Q: The target is an ArsC family protein from Pseudomonadota, with this sequence: MFKLYGIKNCNTVKKSVDWLHSKKIDFEFMDVKKVSLDVVLLKQWVNDLPDGYSWETLVNRSGTTWRKLDDEQKKQADTQSGSFNLIIEKPSIMKRPVITKENHILTIGFNELIFSERLL

The starting minibinder is: NRLLDRLRRQLRRQFRRYVRQNLRGLSRRRRQRELDRALRDAERQYRQFLREQGFDENDPEVEEDVDDFVDDEANEVEDEQ

Predicted structure:
């Protein structure tokens, strides 16, 4: 069973949901503003990432949540543990969607070629 | 809200066209700087549209919608890298 972590009104999440529906793939939606992410799960996620991803991939460094951070908060993202703390405190800073199976990340963000490669 | 959805899609198309046409070939550092500028411009345009439709700038739901719009565009451009 796939889990899709994201925010409901987000365009990338909507595109991902539409794609999964078009392929008749079941998933559980995990609203990151309502479900609490924790360090144990985030560590599990980054321990076995697909090629092309790193722990740094989880943080959106171009969005409004990032731009509103002060310099010390931005410095937290220089480390994995600091990034986890930022994501837990401010879930909107995490890239979305994150699609997992059995608590392992398969995709971060929306990319039709990667979805076809990893979710089918 | 159909009107908001259409306008979001229009702004997203304009933004992505701009990025594809104007940020290609830049160094990583220059590209990031120009992307940040373009995202700020897109945010201003979206806020202006919301004001014209009568939304209250101080409403937390409006702020969240603006943040979601901008964050989505930033995420999608980074995913295309």
């Amino acid at each position: 069973m796939f889990k899709l972590y994201g925010i409901k009104n987000c365009n990338t999440v909507k595109k991902s949901v539409d794609w999964l529906h078009s392929k008749k793939i079941d998933f559980e939606f995990m609203d990151v503003k309502k479900v609490s992410l924790d360090v144990v799960l985030l560590k599990q996620w980054v321990n076995d990432l697909p090629d092309g991803y790193s722990w740094e991939t989880l943080v959106n460094r171009s969005g409004t949540t990032w731009r509103k951070l002060d310099d010390e908060q931005k410095k937290q993202a220089d480390t994995q543990s600091g990034s986890f703390n930022l994501i837990i405190e401010k879930p909107s800073i995490m890239k979305r969607p994150v699609i997992t199976k059995e608590n392992h990340i398969l995709t971060i963000g929306f990319n039709e070629l990667i979805f076809s490669e990893r979710l089918l | 809200n159909r009107l908001l959805d259409r306008l979001r899609r229009q702004l997203r198309r304009q933004f992505r066209r701009y990025v594809r046409q104007n940020l290609r070939g830049l160094s990583r550092r220059r590209r990031q700087r120009e992307l940040d500028r373009a995202l700020r411009d897109a945010e201003r345009q979206y806020r202006q549209f919301l004001r014209e439709q009568g939304f209250d700038e101080n409403d937390p739901e409006v702020e969240e919608d603006v943040d979601d719009f901008v964050d989505d565009e930033a995420n999608e451009v980074e995913d295309e890298q």

Where do they meet?

A: Mainly along the binder's third helix, which is acidic. It faces target C10, N11 and T12, the stretch from N60 to K68, and the basic K15, K33, K95 and R96. All structures and binding effects here are model predictions, not experimental findings.

Q: Each candidate is compared with the reference, the best design so far. In the binder, E63 forms a salt bridge with target K68, and N75 grazes target N60, K95 and R96. What is the expected effect of E63G+N75D?

A: It is expected to diminish binding, with no reliable placement on the target. Glycine removes the charge pair and may loosen the helix.

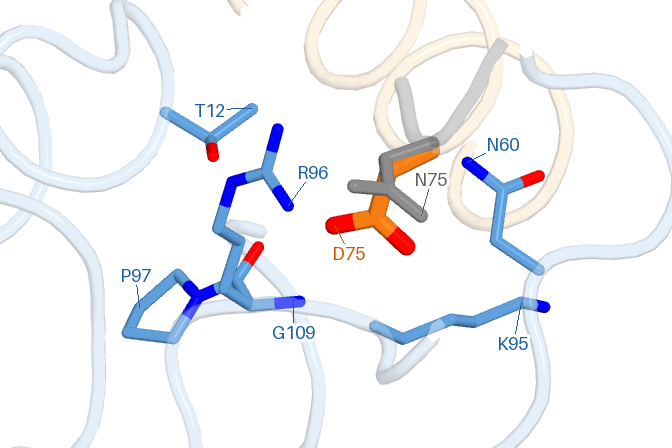
N75D overlaid on the reference pose near target N60, K95 and R96, with the old side chain gray, the new orange and the target blue. Each close-up shows one of several predicted models, with close polar atoms joined by dashes; the text counts only contacts that most of the models share.

Q: E43 pairs with target R67, and E64 with target K33. What would E43A+E64R do?

A: Probably weaken binding, and the pose becomes uncertain. Both acids disappear, and arginine may repel the target's lysine.

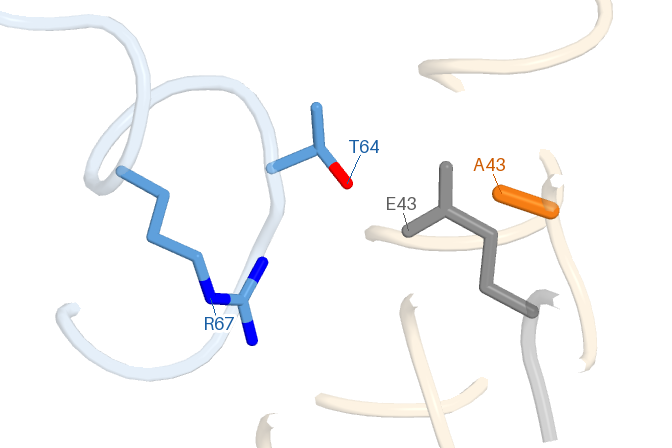
E43A beside target T64 and R67.

Q: D67 packs against and hydrogen-bonds to target T64, and pairs with target K68. N75 makes only glancing contact. What happens with D67V+N75Q?

A: Binding likely goes up greatly, and this becomes the reference. V67 still rests on target T64, while the longer Q75 packs against target K95 and bonds to the backbone of R96. Binder D68 also engages target I7 and S92. Glutamine's reach may help, but neither replacement is tested alone.

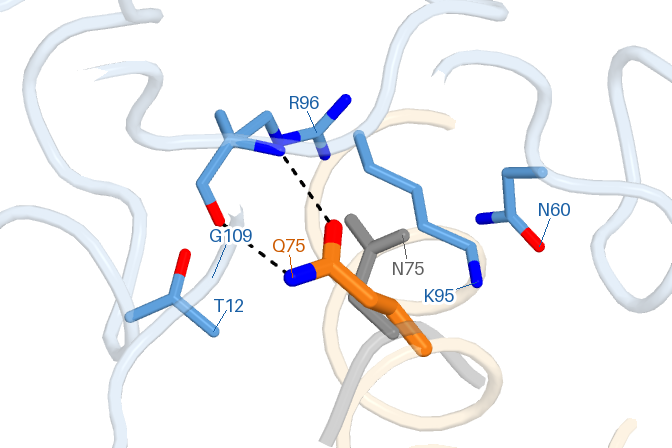
N75Q near target N60, K95 and R96.

Q: R40 sits near the like-charged target R67. D72 touches target C10, bonds to T12 and the backbone of N11 and T12, and pairs with R96. Should R40V+D72E bind worse?

A: Yes, it should be worse than the reference. V40 packs on target R67. E72 keeps the backbone bonds but loses the T12 side-chain bond and the R96 salt bridge, suggesting it is too long.

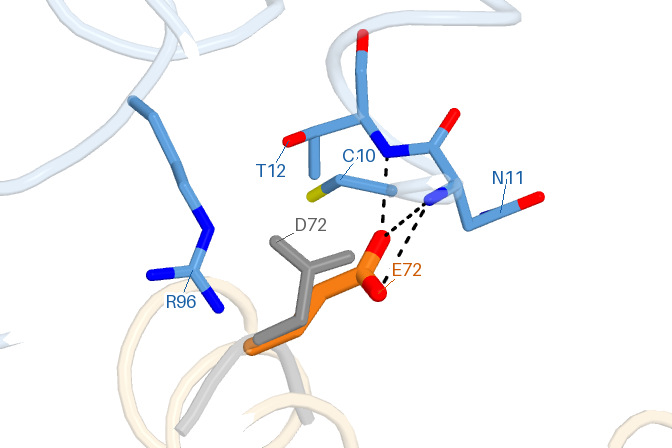
D72E among target C10, N11, T12 and R96.

Q: L39 brushes target S62 and R67, and D72 has that polar network. Does L39F+D72L improve complementarity?

A: No, predicted binding worsens sharply, without a settled pose. Leucine cannot accept aspartate's hydrogen bonds, a plausible cause.

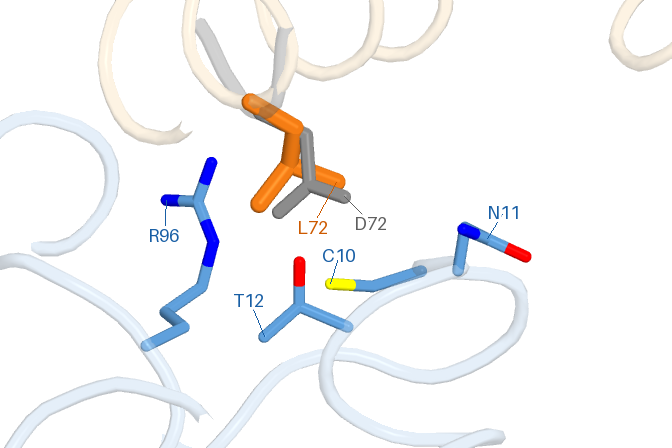
D72L among target C10, N11, T12 and R96.

Q: R12 rests on target N11, and V70 skims target T64 and R67. D71 bonds to target N60, T65 and the backbone of T64 and T65. Does R12T+V70Y+D71H at least match the reference?

A: No, it is predicted to fall far short, and cannot be placed reliably. Rings may crowd the spot where the small aspartate fits.

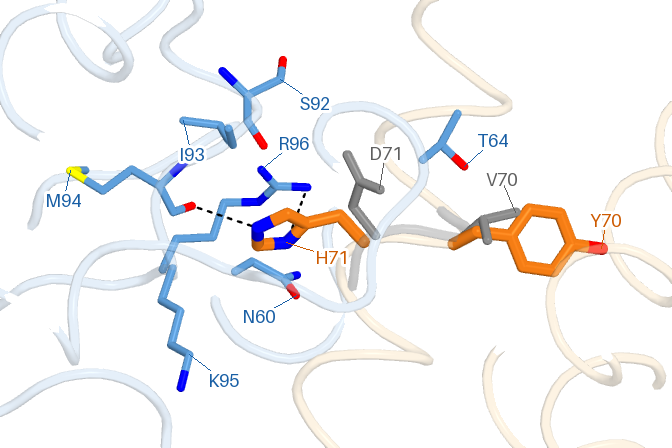
D71H and V70Y near target N60, T64, S92 and R96.

Q: E64 pairs with target K33, and E78 hydrogen-bonds to target S62. What is expected of E64W+E78F?

A: Greatly diminished binding is expected. W64 lies against target I7 and K33, and F78 against S62, but that packing apparently cannot replace the polar interactions.

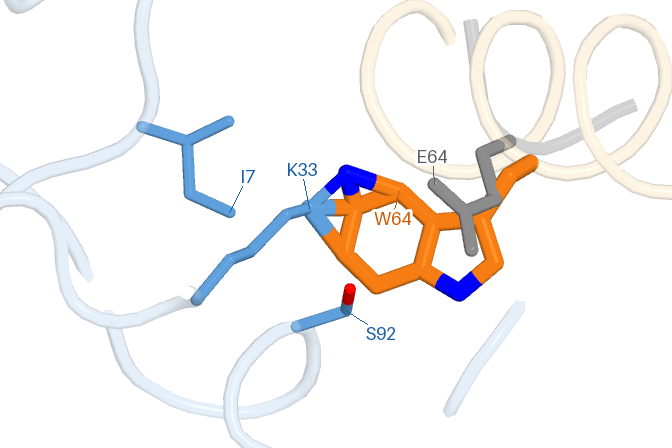
E64W beside target I7, K33 and S92.

Q: D68 touches target I7, K33, S92 and R96. E76 bonds to target N11, packs on T12 and pairs with K15. D79 grazes target K95 and G109. What would D68P+E76D+D79P do?

A: Probably weaken binding severely, leaving no dependable pose. Prolines may break the main binding helix, besides removing D68's polar side chain.

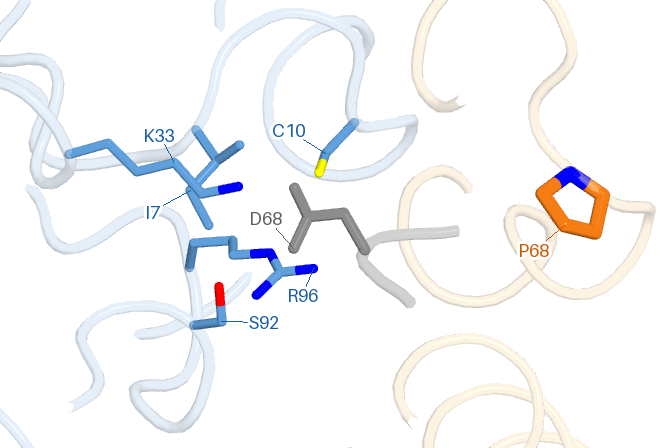
D68P overlaid on the reference pose near target I7, K33, S92 and R96.

Q: Again, E64 meets target K33, E76 meets N11, T12 and K15, and E78 meets S62. What happens with E64Q+E76S+E78D?

A: Binding likely drops steeply. Q64 packs on target K33 and bonds to S92, D78 keeps the S62 bond, and S76 hardly reaches T12. Lost charge pairing and lost packing at position 76 could both contribute.

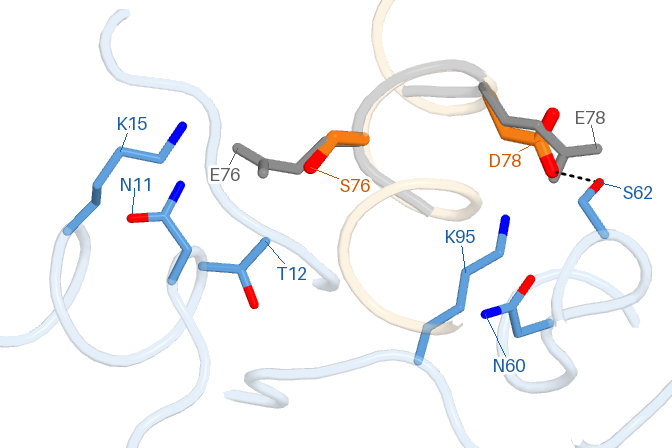
E76S and E78D near target N11, T12, K15 and S62.

Q: E43 now only skims target T64 and R67, while D72 holds target C10 through T12 and R96. Should E43D+D72N bind worse?

A: No, it should bind about the same, so the reference stays. D43 makes no lasting contact. N72 loses the target R96 salt bridge and the N11 backbone bond but keeps its T12 bonds, suggesting that size and hydrogen bonding matter more here than charge.

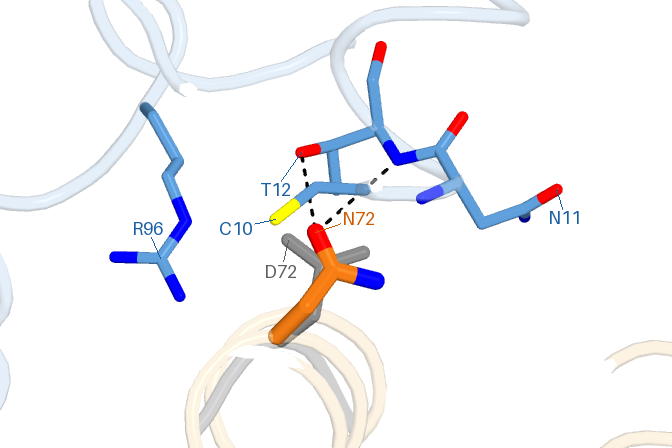
D72N among target C10, N11, T12 and R96.

Q: D36 brushes target R67, D71 bonds around target T65, and D72 around T12. Does D36Y+D71Q+D72Y improve the fit?

A: No, modelled binding is much worse, and the placement is uncertain. Larger side chains probably cannot reproduce the aspartates' close bonds to the target backbone.

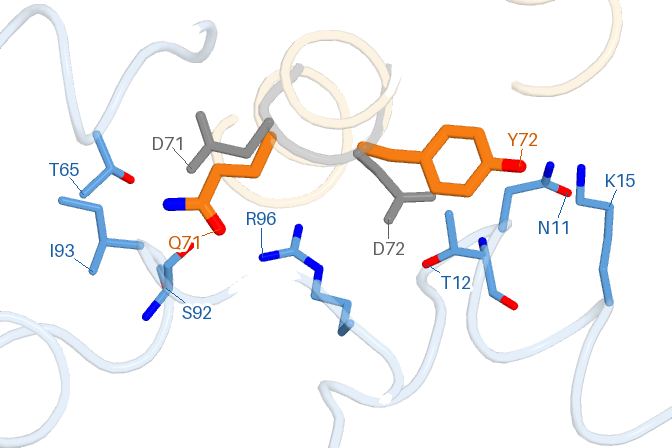
D71Q and D72Y overlaid on the reference pose near target N11, T12, T65 and R96.

Q: E43 lightly touches target T64 and R67, and D79 target K95 and G109, while D72 bonds around T12. Does E43D+D72L+D79H hold level with the reference?

A: No, it is predicted to fall well below, with no trustworthy pose. E43D was tolerated alongside D72N, so suspicion falls on leucine, though D79H may contribute.

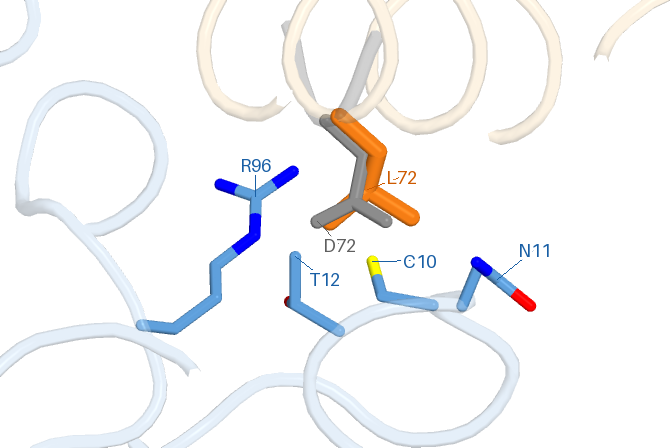
D72L overlaid on the reference pose near target C10, N11, T12 and R96.

Q: A74 packs on target S62, close to where D72 meets target T12 and R96. What is the expected effect of D72L+A74N?

A: Binding is expected to diminish greatly, again without a clear pose. D72L fares badly with different partners, strengthening the inference that this position needs a polar group.

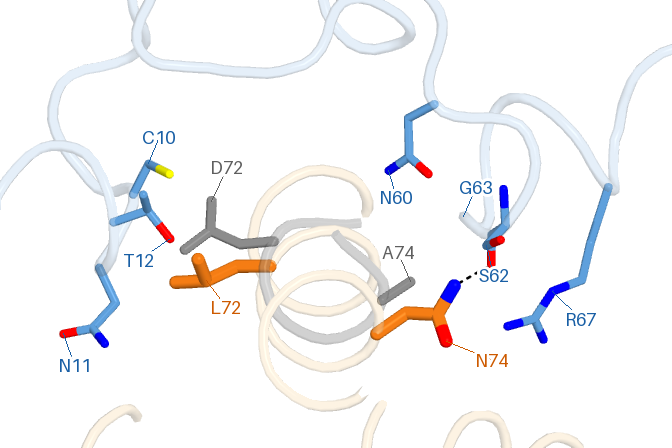
D72L and A74N near target N11, T12, S62 and G63.

Q: L39 grazes target S62 and R67, and A74 rests on S62. What would L39T+A74Y do?

A: Probably weaken binding. T39 packs on target G63 and bonds to R67, and Y74 stays on S62, but binder E76 loses its bond to target N11. The bulky ring may shift the helix.

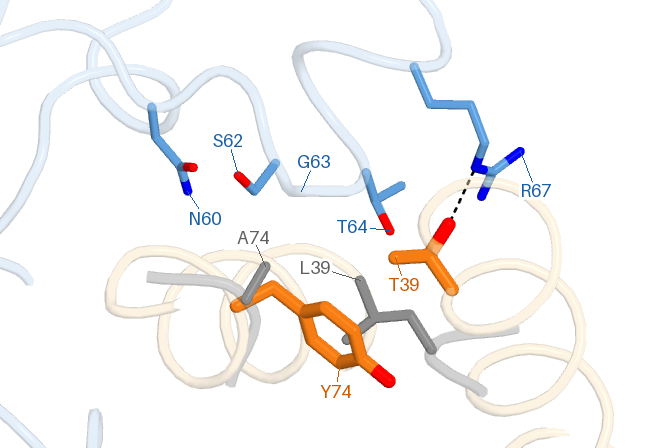
A74Y and L39T near target S62, G63 and R67.

Q: D71 bonds to target N60, T64 and T65, and E76 meets target N11, T12 and K15. What happens with D71R+E76H?

A: Binding likely falls a long way, and no pose is convincing. Arginine is long and positive, probably a poor match for backbone groups that donate hydrogen bonds to aspartate.

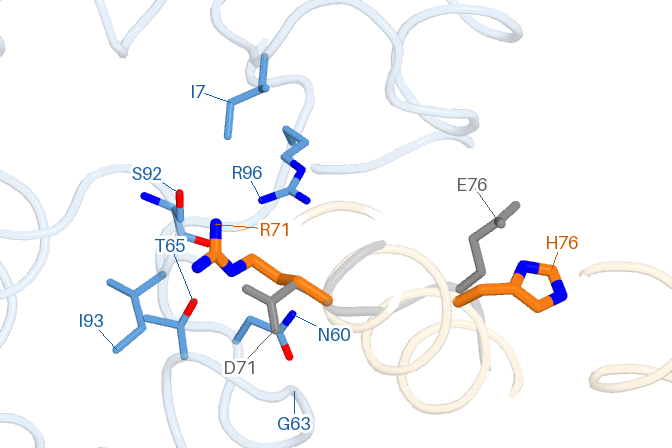
D71R and E76H overlaid on the reference pose near target N60, T65, S92 and R96.

Q: D5 pairs with target K14, R8 skims target N9, and D72 holds its usual network. Should D5L+R8S+D72N bind worse?

A: Yes, worse than the reference in the model. L5 packs on target N9 and K14, S8 has no stable contact, and N72 keeps its T12 bonds. Since D72N was tolerated earlier, the first-helix replacements may be responsible.

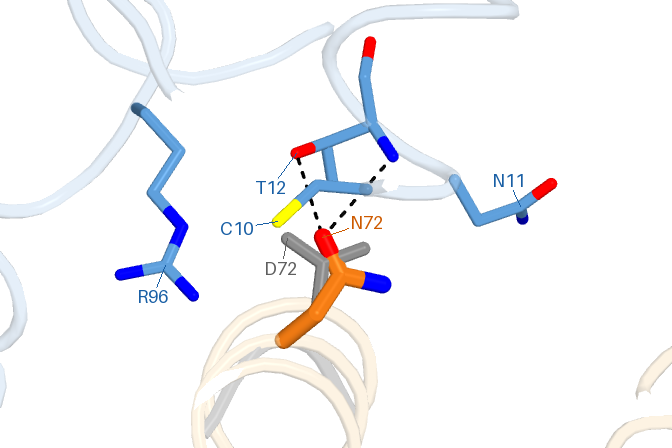
D72N beside target C10, N11, T12 and R96.

Q: L4 has no regular target contact, and V70 brushes target T64 and R67. Does L4Y+V70L improve complementarity?

A: Predicted binding improves, making this the reference. Y4 stays out of contact and L70 only grazes target T64, so their contacts do not explain the gain. Elsewhere, binder E43 pairs with target K68, and D71 packs on target T65.

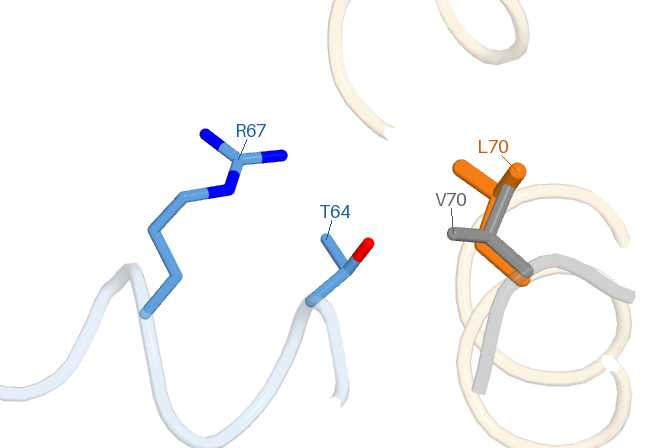
V70L beside target T64 and R67.

Q: D36 and R40 both lie against target R67, and A74 against target S62. Is D36Q+R40D+A74H at least as good as the reference?

A: No, it is predicted to fall far short. Q36 scarcely touches target R67, although D40 pairs with it and H74 bonds to the S62 backbone. Binder D68 loses target I7, and D71 its bond to N60, so a larger residue at 74 may again displace the helix.

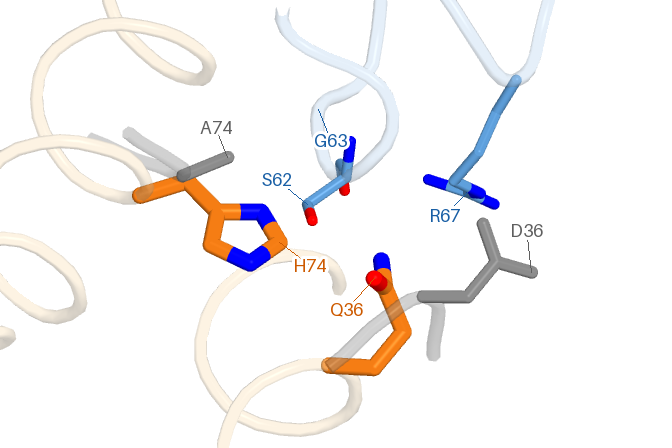
A74H and D36Q near target S62, G63 and R67.

Q: R12 packs on target N11 near the like-charged K15. E57, in a loop, makes no steady contact. E76 meets target N11, T12 and K15. What is expected of R12A+E57L+E76I?

A: It is expected to enhance binding, and is carried forward. A12 just brushes target N11, and L57 remains out of contact. I76 packs on target T12, and binder E73 now bonds to N11. Removing R12's repulsion may offset the lost K15 salt bridge, though the replacements cannot be separated.

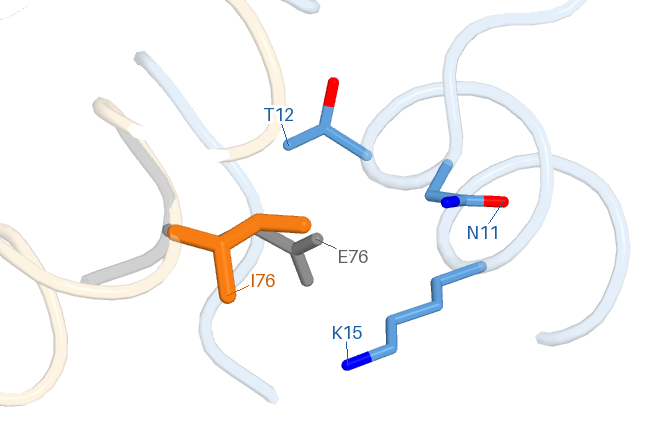
E76I beside target N11, T12 and K15.

Q: Which design is best overall?

A: The one carrying L4Y+R12A+E57L+D67V+V70L+N75Q+E76I. It has a confidently modelled interface and is predicted to bind far better than the start: NRLYDRLRRQLARQFRRYVRQNLRGLSRRRRQRELDRALRDAERQYRQFLREQGFDLNDPEVEEDVVDFLDDEAQIVEDEQ

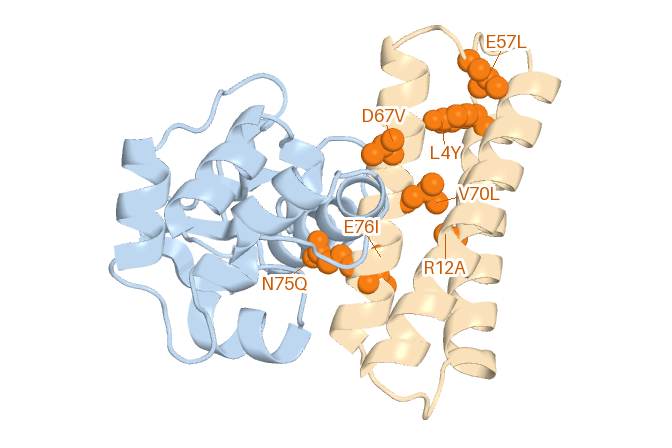
The final complex, target pale blue and binder pale orange, with side chains that differ from the start as orange spheres.

Q: What does this target want from a binder?

A: The predictions favor an intact third helix with short polar side chains at its center: D68 toward target K33 and S92, D71 against the T64 and T65 backbone, and D72 against N11 and T12, where asparagine can be tolerated. They favor acids at binder 43 and 64, facing target R67, K68 and K33, and a glutamine at 75 reaching the target R96 backbone. Moderate hydrophobic residues suit binder 67 and 76, against target T64 and T12, with leucine at 70 and a small alanine at 74.

They disfavor proline or glycine in that helix, larger or nonpolar residues at 71 and 72, rings at 74, and trading the acids at 64 and 78 for aromatics. Because the replacements come in groups, each single-position preference remains an inference.